# Sequence Swaps in a Helical Minibinder against an RlpA-like Double-Psi Beta-Barrel Domain

The target was an RlpA-like double-psi beta-barrel domain protein from Kibdelosporangium, possibly one domain of a longer chain. The binder was a 71-residue minibinder that met it mainly through its second and third helices. Every structure and binding outcome described here was computed; none was measured in the laboratory.

Target sequence: MAPATSEASWFCCGPAFGPCSSAGGGACGNCKSASLHCAWPNTSDACYDITRPDKCGDDLLRRTCGHQFFVKHLCGTTEIAVTVRDCGPQTDLWCGEKRCCSGKCATNRLIDFTPAAFTRLGSLSAGIIPVTIRS

Starting binder, the first parent sequence: SEFERRFDEILEEFLKSPPAENPEKAKFELFMKIADLIEEYDPDGLIDVEYAKELNEEAEEAYEEWKRKNQ

Folding the sequences together gives this model.
């Protein structure tokens, strides 16, 4: 997969951790806020099919639960592996392309991270960060 | 290493597995076993990204070989 750029936010799953109360275990199962996990909207055999993949461009590849993406802040150098354990964000509302290295970017999201993963890339207080996604 | 032995064992067992009606579910199960194994040996996510990419590619190749053999 060619690198994609997107905004990412963070979400809670599984046992309580940090700012997260306990939450559901994710569409793939075994999702944990404390682990380097992510939600991917086009996850085969776990998510409902996306109704408008054409709005997300060619970068919204179909992947399986357990697949690892390699992600970094768009303007950063630290790259991490995150494992798909959930569906989301909703692509028919959130697909698009925007990027921003210095500030908040209010745009569509292709991926959300657990707090453990998100904090490797930026501050939770940022809420939304621009990222590069490789597969 | 023990990780690599167990990783190879997972792929080997998958390649010997019988045809499935839902190949996507077979892939799901393969990749979840690998993901759980990686997390067992690297709970803090310190894995080298290029090594992790190689593991992904090996798993994808095994799935495609299995799928080709079972059509």
């Amino acid at each position: 997969m060619a690198p994609a750029t997107s905004e990412a936010s963070w979400f809670c799953c599984g046992p309580a951790f940090g700012p997260c109360s306990s939450a559901g275990g994710g569409a793939c199962g075994n999702c944990k806020s404390a682990s380097l996990h992510c939600a991917w909207p086009n996850t085969s055999d776990a998510c409902y099919d996306i109704t408008r993949p054409d709005k997300c461009g060619d970068d919204l590849l179909r992947r399986t639960c357990g697949h690892q993406f390699f992600v970094k802040h768009l303007c950063g150098t630290t790259e991490i592996a995150v494992t798909v354990r959930d569906c989301g964000p909703q692509t028919d509302l959130w697909c698009g392309e925007k990027r921003c290295c210095s500030g908040k970017c209010a745009t569509n999201r292709l991926i959300d991270f657990t707090p453990a993963a998100f904090t490797r890339l930026g501050s939770l207080s940022a809420g939304i960060i621009p990222v590069t996604i490789r597969s | 290493s023990e990780f690599e032995r167990r990783f190879d064992e997972i792929l080997e067992e998958f390649l010997k597995s019988p045809p499935a009606e839902n190949p996507e579910k077979a892939k799901f199960e393969l990749f979840m076993k690998i993901a759980d194994l990686i997390e067992e040996y690297d709970p803090d996510g310190l894995i080298d990204v290029e090594y992790a990419k190689e593991l992904n590619e090996e798993a994808e190749e095994a799935y495609e070989e299995w799928k080709r053999k079972n059509q």

The target site combined strands (Gly66 to Phe70, Ile80 to Thr83) with surrounding loops. Phe70, Ile80 and Ala81 offered a greasy patch, Lys32, Arg85, Arg120 and Arg134 supplied positive charge, and Asp45 and Glu79 supplied negative charge. Binder helix 2 ran past Asp45, Thr64 and Arg85, while helix 3 lay over Phe70.

## 1. G45Y and A52M

Binder Gly45, in a loop, made only slight contact with target Leu36 and Arg120. Ala52, on helix 3, packed against Phe70. This design was predicted to bind much more weakly than the parent sequence, which was retained. The model gave no dependable placement for either new side chain. Both were much larger than the originals, so crowding was a possible cause.

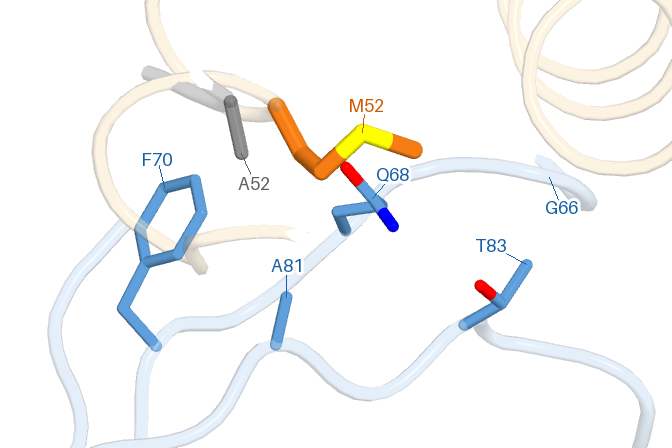
Close-up of A52M laid onto the earlier design's pose, with the old side chain gray, the new one orange and target residues, including Gln68, Phe70 and Ala81, blue. Here and below, any dashes link polar atoms that lie close in one sampled model; the text follows the consensus of the predictions, so the two can differ.

## 2. N22D and E39L

Binder Asn22 hydrogen-bonded to target Asp45. Glu39, on helix 2, formed salt bridges with Lys32 and Arg85 and hydrogen bonds to Ser35 and His37. The pair was evaluated for its effect on binding, and the computed call was strongly unfavorable; the parent sequence stood. The modelled interface could not be trusted in detail. Asp22 probably set a negative charge against Asp45, while Leu39 could not pair with the basic residues.

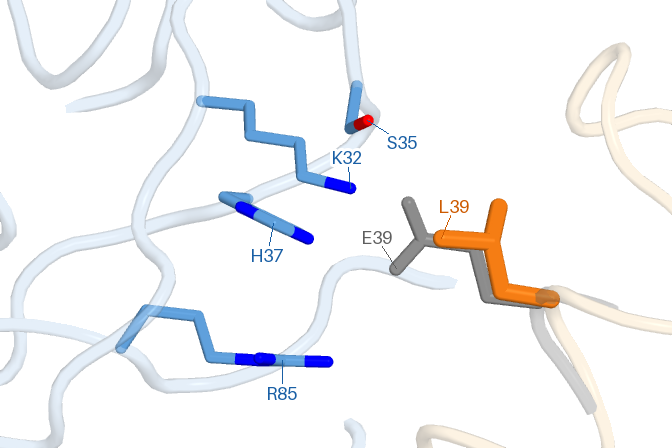
Close-up of E39L laid onto the earlier design's pose, near target Lys32, Ser35, His37 and Arg85.

## 3. M32L and V49L

Binder Met32 packed against target Cys28, Cys65 and Arg85 from helix 2. Val49, on helix 3, packed against Phe70, Glu79 and Ile80. On a quick pass, the two swaps seemed to hurt predicted binding badly, and the parent sequence was unchanged. No reliable pose emerged. Both replacements were still greasy, so side-chain shape may have mattered, but the contacts could not settle this.

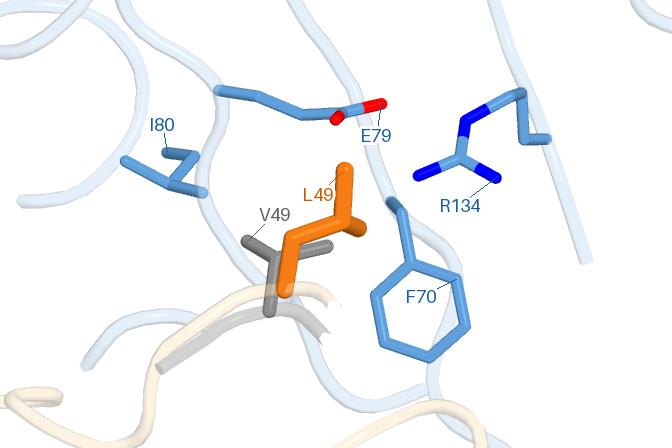
Close-up of V49L laid onto the earlier design's pose, near target Phe70, Glu79, Ile80 and Arg134.

## 4. E24Q and K25Q

Binder Glu24 formed a salt bridge with target Arg62 but also sat near the like-charged Asp45. Its neighbor Lys25 made slight contact with Asp45. The double swap was expected to weaken binding greatly, so the parent sequence stayed in place. The new contacts were too uncertain to read. Losing Lys25's positive charge beside Asp45 was one plausible cost, though the two swaps were not separated.

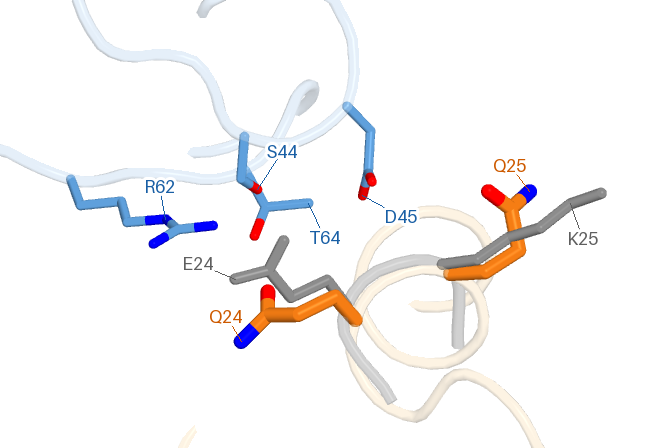
Close-up of E24Q and K25Q, near target Ser44, Asp45, Arg62 and Thr64.

## 5. N22Y and F28I

Binder Asn22 again began with its hydrogen bond to target Asp45. Phe28 packed on Cys65, and its backbone hydrogen-bonded to Thr64. This design was predicted to bind more weakly than the parent sequence, which was kept. The model did not place the new residues with confidence. Tyr22 may have been too bulky to stand in for the small amide, but Ile28 could also have contributed.

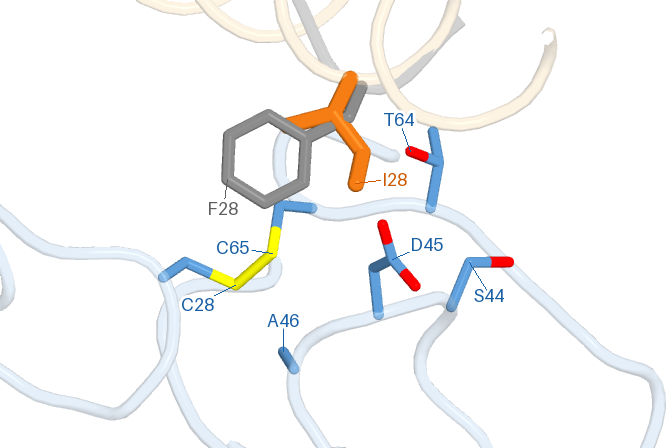
Close-up of F28I, near target Asp45, Thr64 and Cys65.

## 6. E24N, F28A and D36E

Binder Glu24 had both its salt bridge to target Arg62 and its like-charge clash with Asp45. Phe28 packed on Cys65 and bonded to Thr64 through its backbone, and Asp36 formed a salt bridge with Arg85. The triple swap was evaluated for its effect on binding, and the computed call was favorable; it became the parent sequence. Asn24 lightly touched Ser44, Asp45 and Thr64, Ala28 kept its backbone bond, and Glu36 hydrogen-bonded to Asn30 instead. Lys25 now packed on Asp45. Relief of the repulsion at position 24 may have helped, but no single swap could be credited.

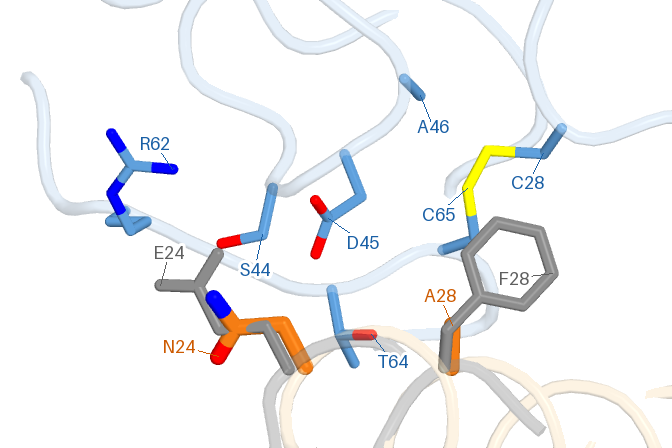
Close-up of E24N and F28A, near target Asp45, Arg62, Thr64 and Cys65.

## 7. E39W and E50A

Binder Glu39 held its salt bridges to target Lys32 and Arg85 and its hydrogen bonds to Ser35 and His37. Glu50, on helix 3, formed a salt bridge with Arg134. On a quick pass, this design seemed to hurt predicted binding severely, and the parent sequence was not replaced. The model offered no trustworthy contacts. Both swaps removed a negative charge facing basic target residues, which probably explained much of the loss.

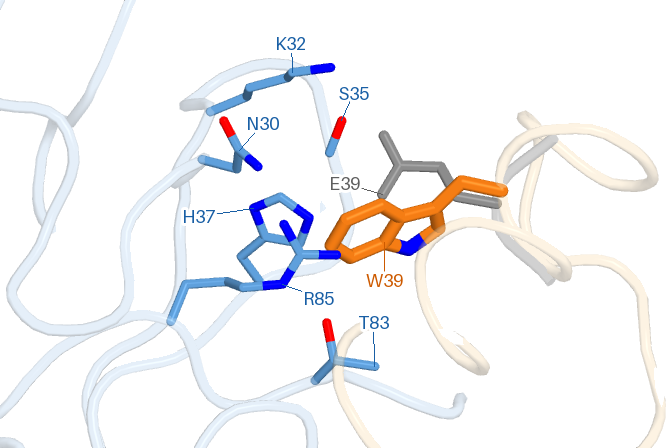
Close-up of E39W laid onto the earlier design's pose, near target Lys32, Ser35, His37 and Arg85.

## 8. E36R, I38L and E39L

Binder Glu36 hydrogen-bonded to target Asn30, Ile38 grazed Gln68, and Glu39 kept its polar network with Lys32, Arg85, Ser35 and His37. These swaps were expected to weaken binding greatly, and the parent sequence remained. Their contacts could not be resolved. Two acidic side chains had gone from a basic area, and Arg36 had added positive charge there, a likely source of repulsion.

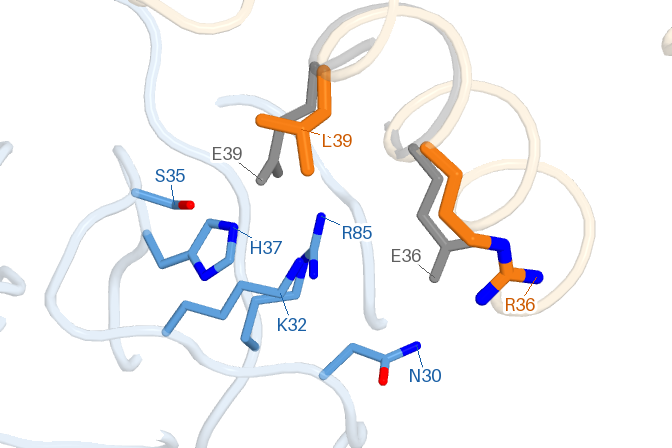
Close-up of E36R and E39L laid onto the earlier design's pose, near target Asn30, Lys32 and Arg85.

## 9. K27L and G45N

Binder Lys27 packed on target Thr64 from helix 2, while Gly45 lightly touched Leu36 and Arg120. This design was predicted to bind far more weakly than the parent sequence, which carried on. Neither new residue had a dependable pose. The original contacts were modest and did not explain so large a loss.

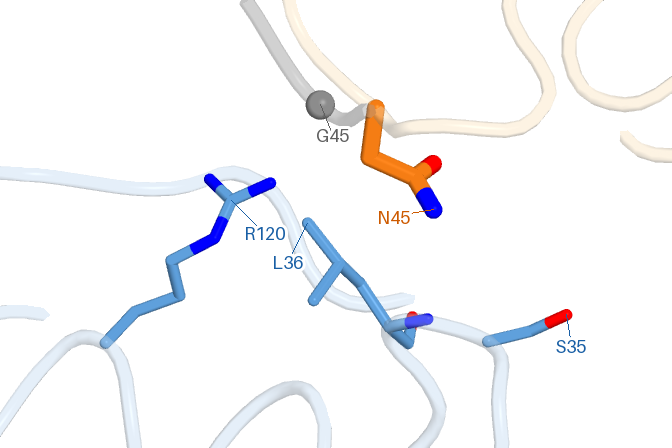
Close-up of G45N, near target Ser35, Leu36 and Arg120.

## 10. K25Y and D44N

Binder Lys25 packed on target Asp45, and Asp44 hydrogen-bonded to Arg120 through its backbone. The pair was evaluated for its effect on binding, and the computed call was unfavorable, leaving the parent sequence in place. Tyr25 kept only a light touch on Asp45. Asn44 retained the backbone bond, and Asn24 gained a hydrogen bond to Asp45. Each swap removed a charge opposite to that of a nearby target residue, which may have outweighed the new bond.

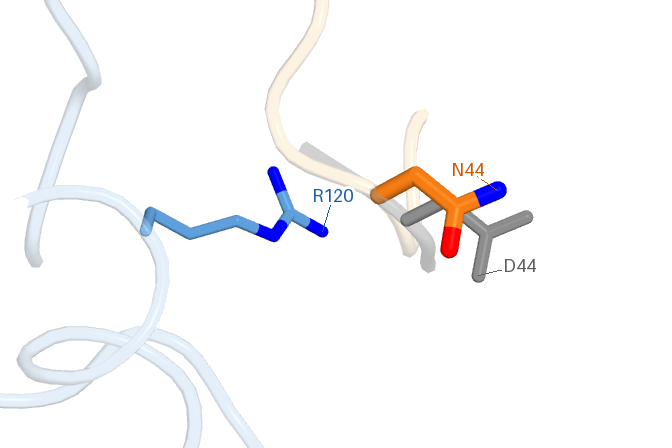
Close-up of D44N, near target Arg120.

## 11. K27L and F31A

Binder Lys27 packed on target Thr64, and Phe31 packed on both Thr64 and Gly66. On a quick pass, the swaps seemed to hurt predicted binding heavily, and the parent sequence was retained. No convincing interface was modelled. Ala31 lacked the broad aromatic ring, a probable loss of packing, although K27L could not be excluded as a cause.

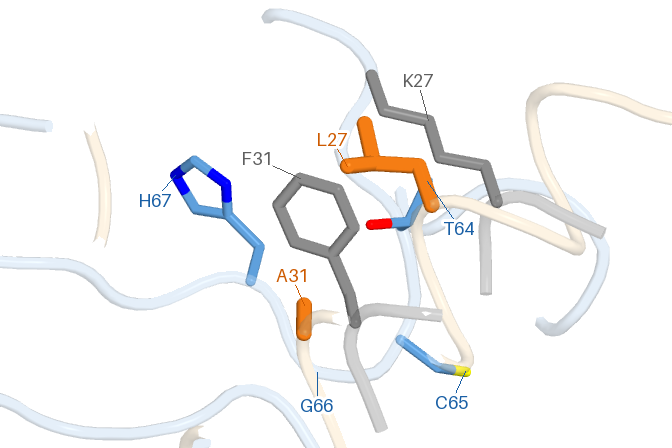
Close-up of K27L and F31A, near target Thr64, Cys65, Gly66 and His67.

## 12. N22Q and K25G

Binder Asn22 hydrogen-bonded to target Asp45, and Lys25 packed on the same residue. The double swap was expected to weaken binding greatly, so the parent sequence held. Gln22 made no lasting contact and Gly25 only brushed Asp45. Asp44 gained a salt bridge with Arg120, but Glu39 lost its one with Lys32. The weakened hold on Asp45 was the likeliest reason.

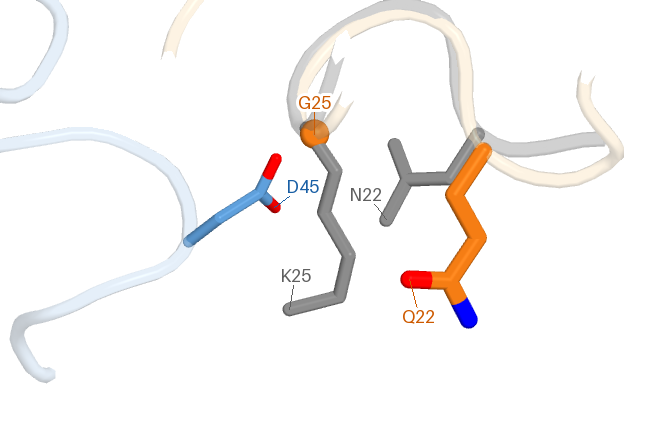
Close-up of N22Q and K25G, near target Asp45.

## 13. K27L and E60D

Binder Lys27 packed on target Thr64, and Glu60, on helix 3, slightly touched His67. This design was predicted to bind more weakly than the parent sequence, which was kept. Leu27 still packed on Thr64, while Asp60 lost its contact. Ala35 gained packing on Gly66, but Lys25 no longer packed on Asp45, and Glu39 lost its links to Lys32 and Ser35. Those polar losses fitted the result, though how the swaps caused them was unclear.

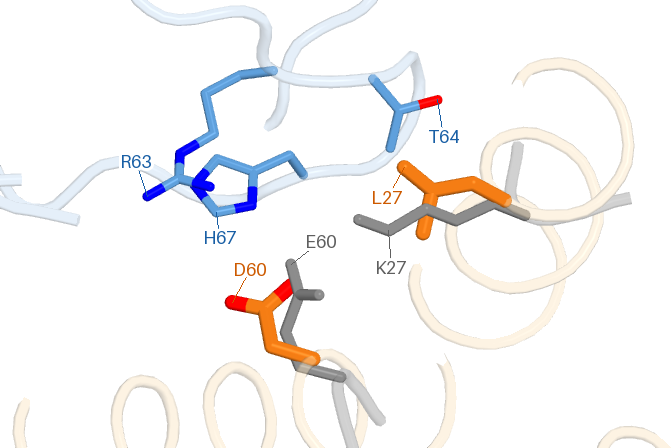
Close-up of K27L and E60D, near target Arg63, Thr64 and His67.

## 14. E36D and N56Q

Binder Glu36 hydrogen-bonded to target Asn30; the swap restored the starting Asp. Asn56, on helix 3, only lightly touched His67 and Gln68. The pair was evaluated for its effect on binding, and the computed call was strongly favorable, making this the parent sequence. Asp36 kept the Asn30 bond and regained the salt bridge with Arg85. Gln56 packed on His67 and Gln68, and its side chain hydrogen-bonded to the Gln68 backbone. The longer amide probably reached its partners better, but the two swaps' shares were not separated. The gain came despite lost packing by Ala35 and Ala52, and Glu50 now lying near like-charged Glu79.

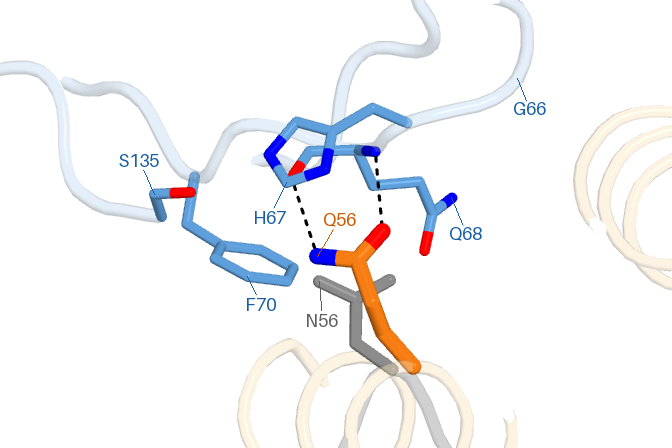
Close-up of N56Q, near target His67, Gln68 and Phe70.

## 15. N24E, F31Y and M32E

Binder Asn24 lightly touched target Ser44, Asp45 and Thr64. Phe31 packed on Thr64 and Gly66, and Met32 on Cys28, Cys65, Gly66 and Arg85. On a quick pass, the triple swap seemed to hurt predicted binding severely, and the parent sequence stood. The new contacts could not be read reliably. Glu32 put a charge where a greasy side chain had packed, and Glu24 returned negative charge near Asp45; either may have contributed.

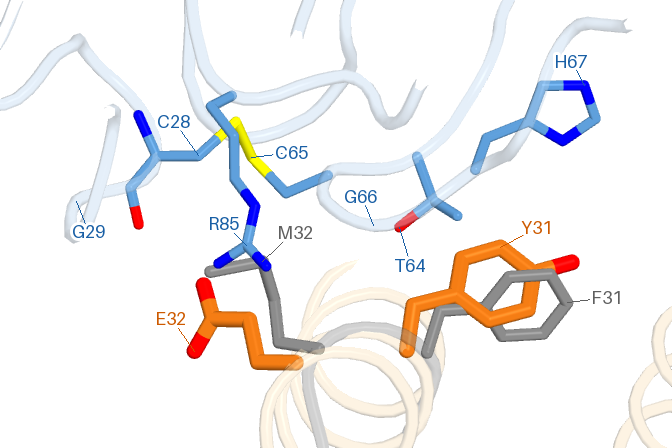
Close-up of F31Y and M32E laid onto the earlier design's pose, near target Cys28, Thr64, Cys65, Gly66 and Arg85.

## 16. A28K and A52V

Binder Ala28 hydrogen-bonded to target Thr64 through its backbone, and Ala52 lightly touched Gln68, Phe70 and Ala81. These swaps were expected to improve binding, and the design became the parent sequence. Lys28 kept the backbone bond and added packing on Cys65, while Val52 packed on Gln68 and Phe70. Ala35 also packed on Gly66, and Lys53 no longer lay close to like-charged Arg134. Larger side chains probably covered more of the target, though the swaps were not tested apart.

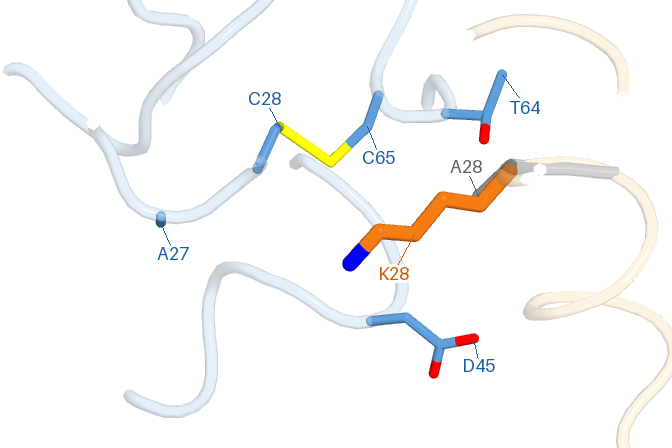
Close-up of A28K, near target Cys28, Asp45, Thr64 and Cys65.

## 17. V49S and Q56N

Binder Val49 packed on target Phe70, Glu79 and Ile80. Gln56 packed on His67 and Gln68, with its side chain bonded to the Gln68 backbone. This design was predicted to bind much more weakly than the parent sequence, which was retained. Ser49 still packed on Phe70 and hydrogen-bonded to Glu79 but lost Ile80; Asn56 made only slight contact with Gln68 and Phe70. Less greasy packing and a shorter amide together offered a plausible reason.

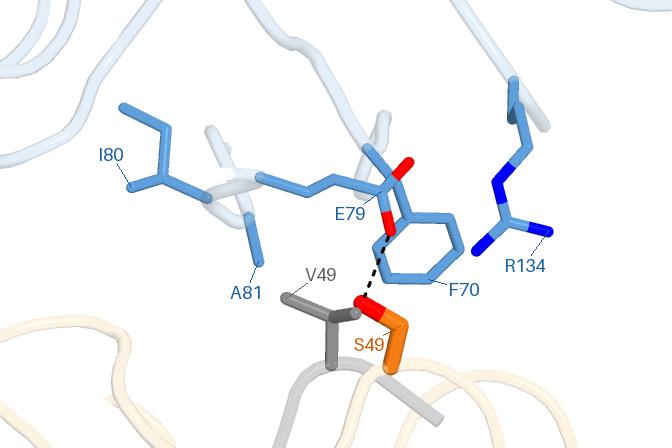
Close-up of V49S, near target Phe70, Glu79, Ile80 and Arg134.

## Final design and what this target wanted

The overall best was the design carrying A28K and A52V. It differed from the starting binder by E24N, F28K, A52V and N56Q, and was predicted to bind far more strongly.

Final binder sequence: SEFERRFDEILEEFLKSPPAENPNKAKKELFMKIADLIEEYDPDGLIDVEYVKELQEEAEEAYEEWKRKNQ

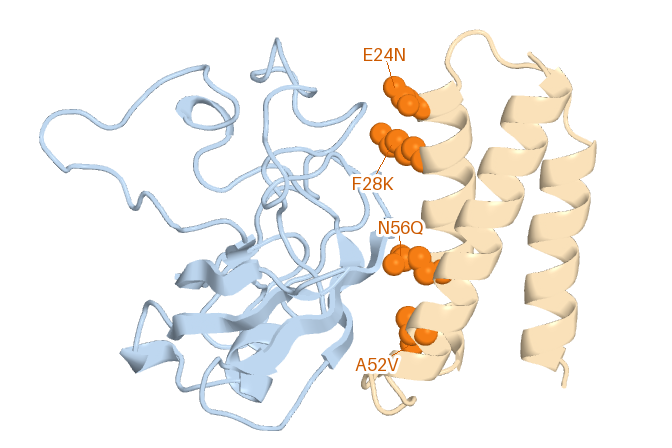
The whole final complex, with the target pale blue, the binder pale orange and the side chains that differ from the start shown as orange spheres.

The predictions favored a binder that matched charge along helix 2 and packed closely along helix 3. Near target Asp45, they favored Asn22, an uncharged Asn24 and a positive Lys25; every design that replaced Asn22 or Lys25 fared worse, though always alongside another swap. Facing Lys32 and Arg85, an acidic Glu39 seemed important, and Asp36 was preferred with Gln56 present. Glu50 opposite Arg134 also appeared worth keeping, on thinner evidence.

For packing, Phe31 and Met32 suited the Thr64 to Gly66 stretch, and Val49 suited Phe70 and Ile80. Position 28 was tolerant: its backbone bond survived as Ala or Lys, and Lys added packing. Position 52 favored the modest Val, whereas the design with Met failed. Gln56 was favored over Asn in both directions tested, each time with a companion swap. Lys27 was best left alone, although its contacts did not explain why.

The predictions advised against negative charge beside Asp45, loss of acidic groups near the basic residues, and polar or poorly shaped substitutes in the greasy contacts. Because no swap was tested alone, these remained lessons about combinations, not proof for single residues.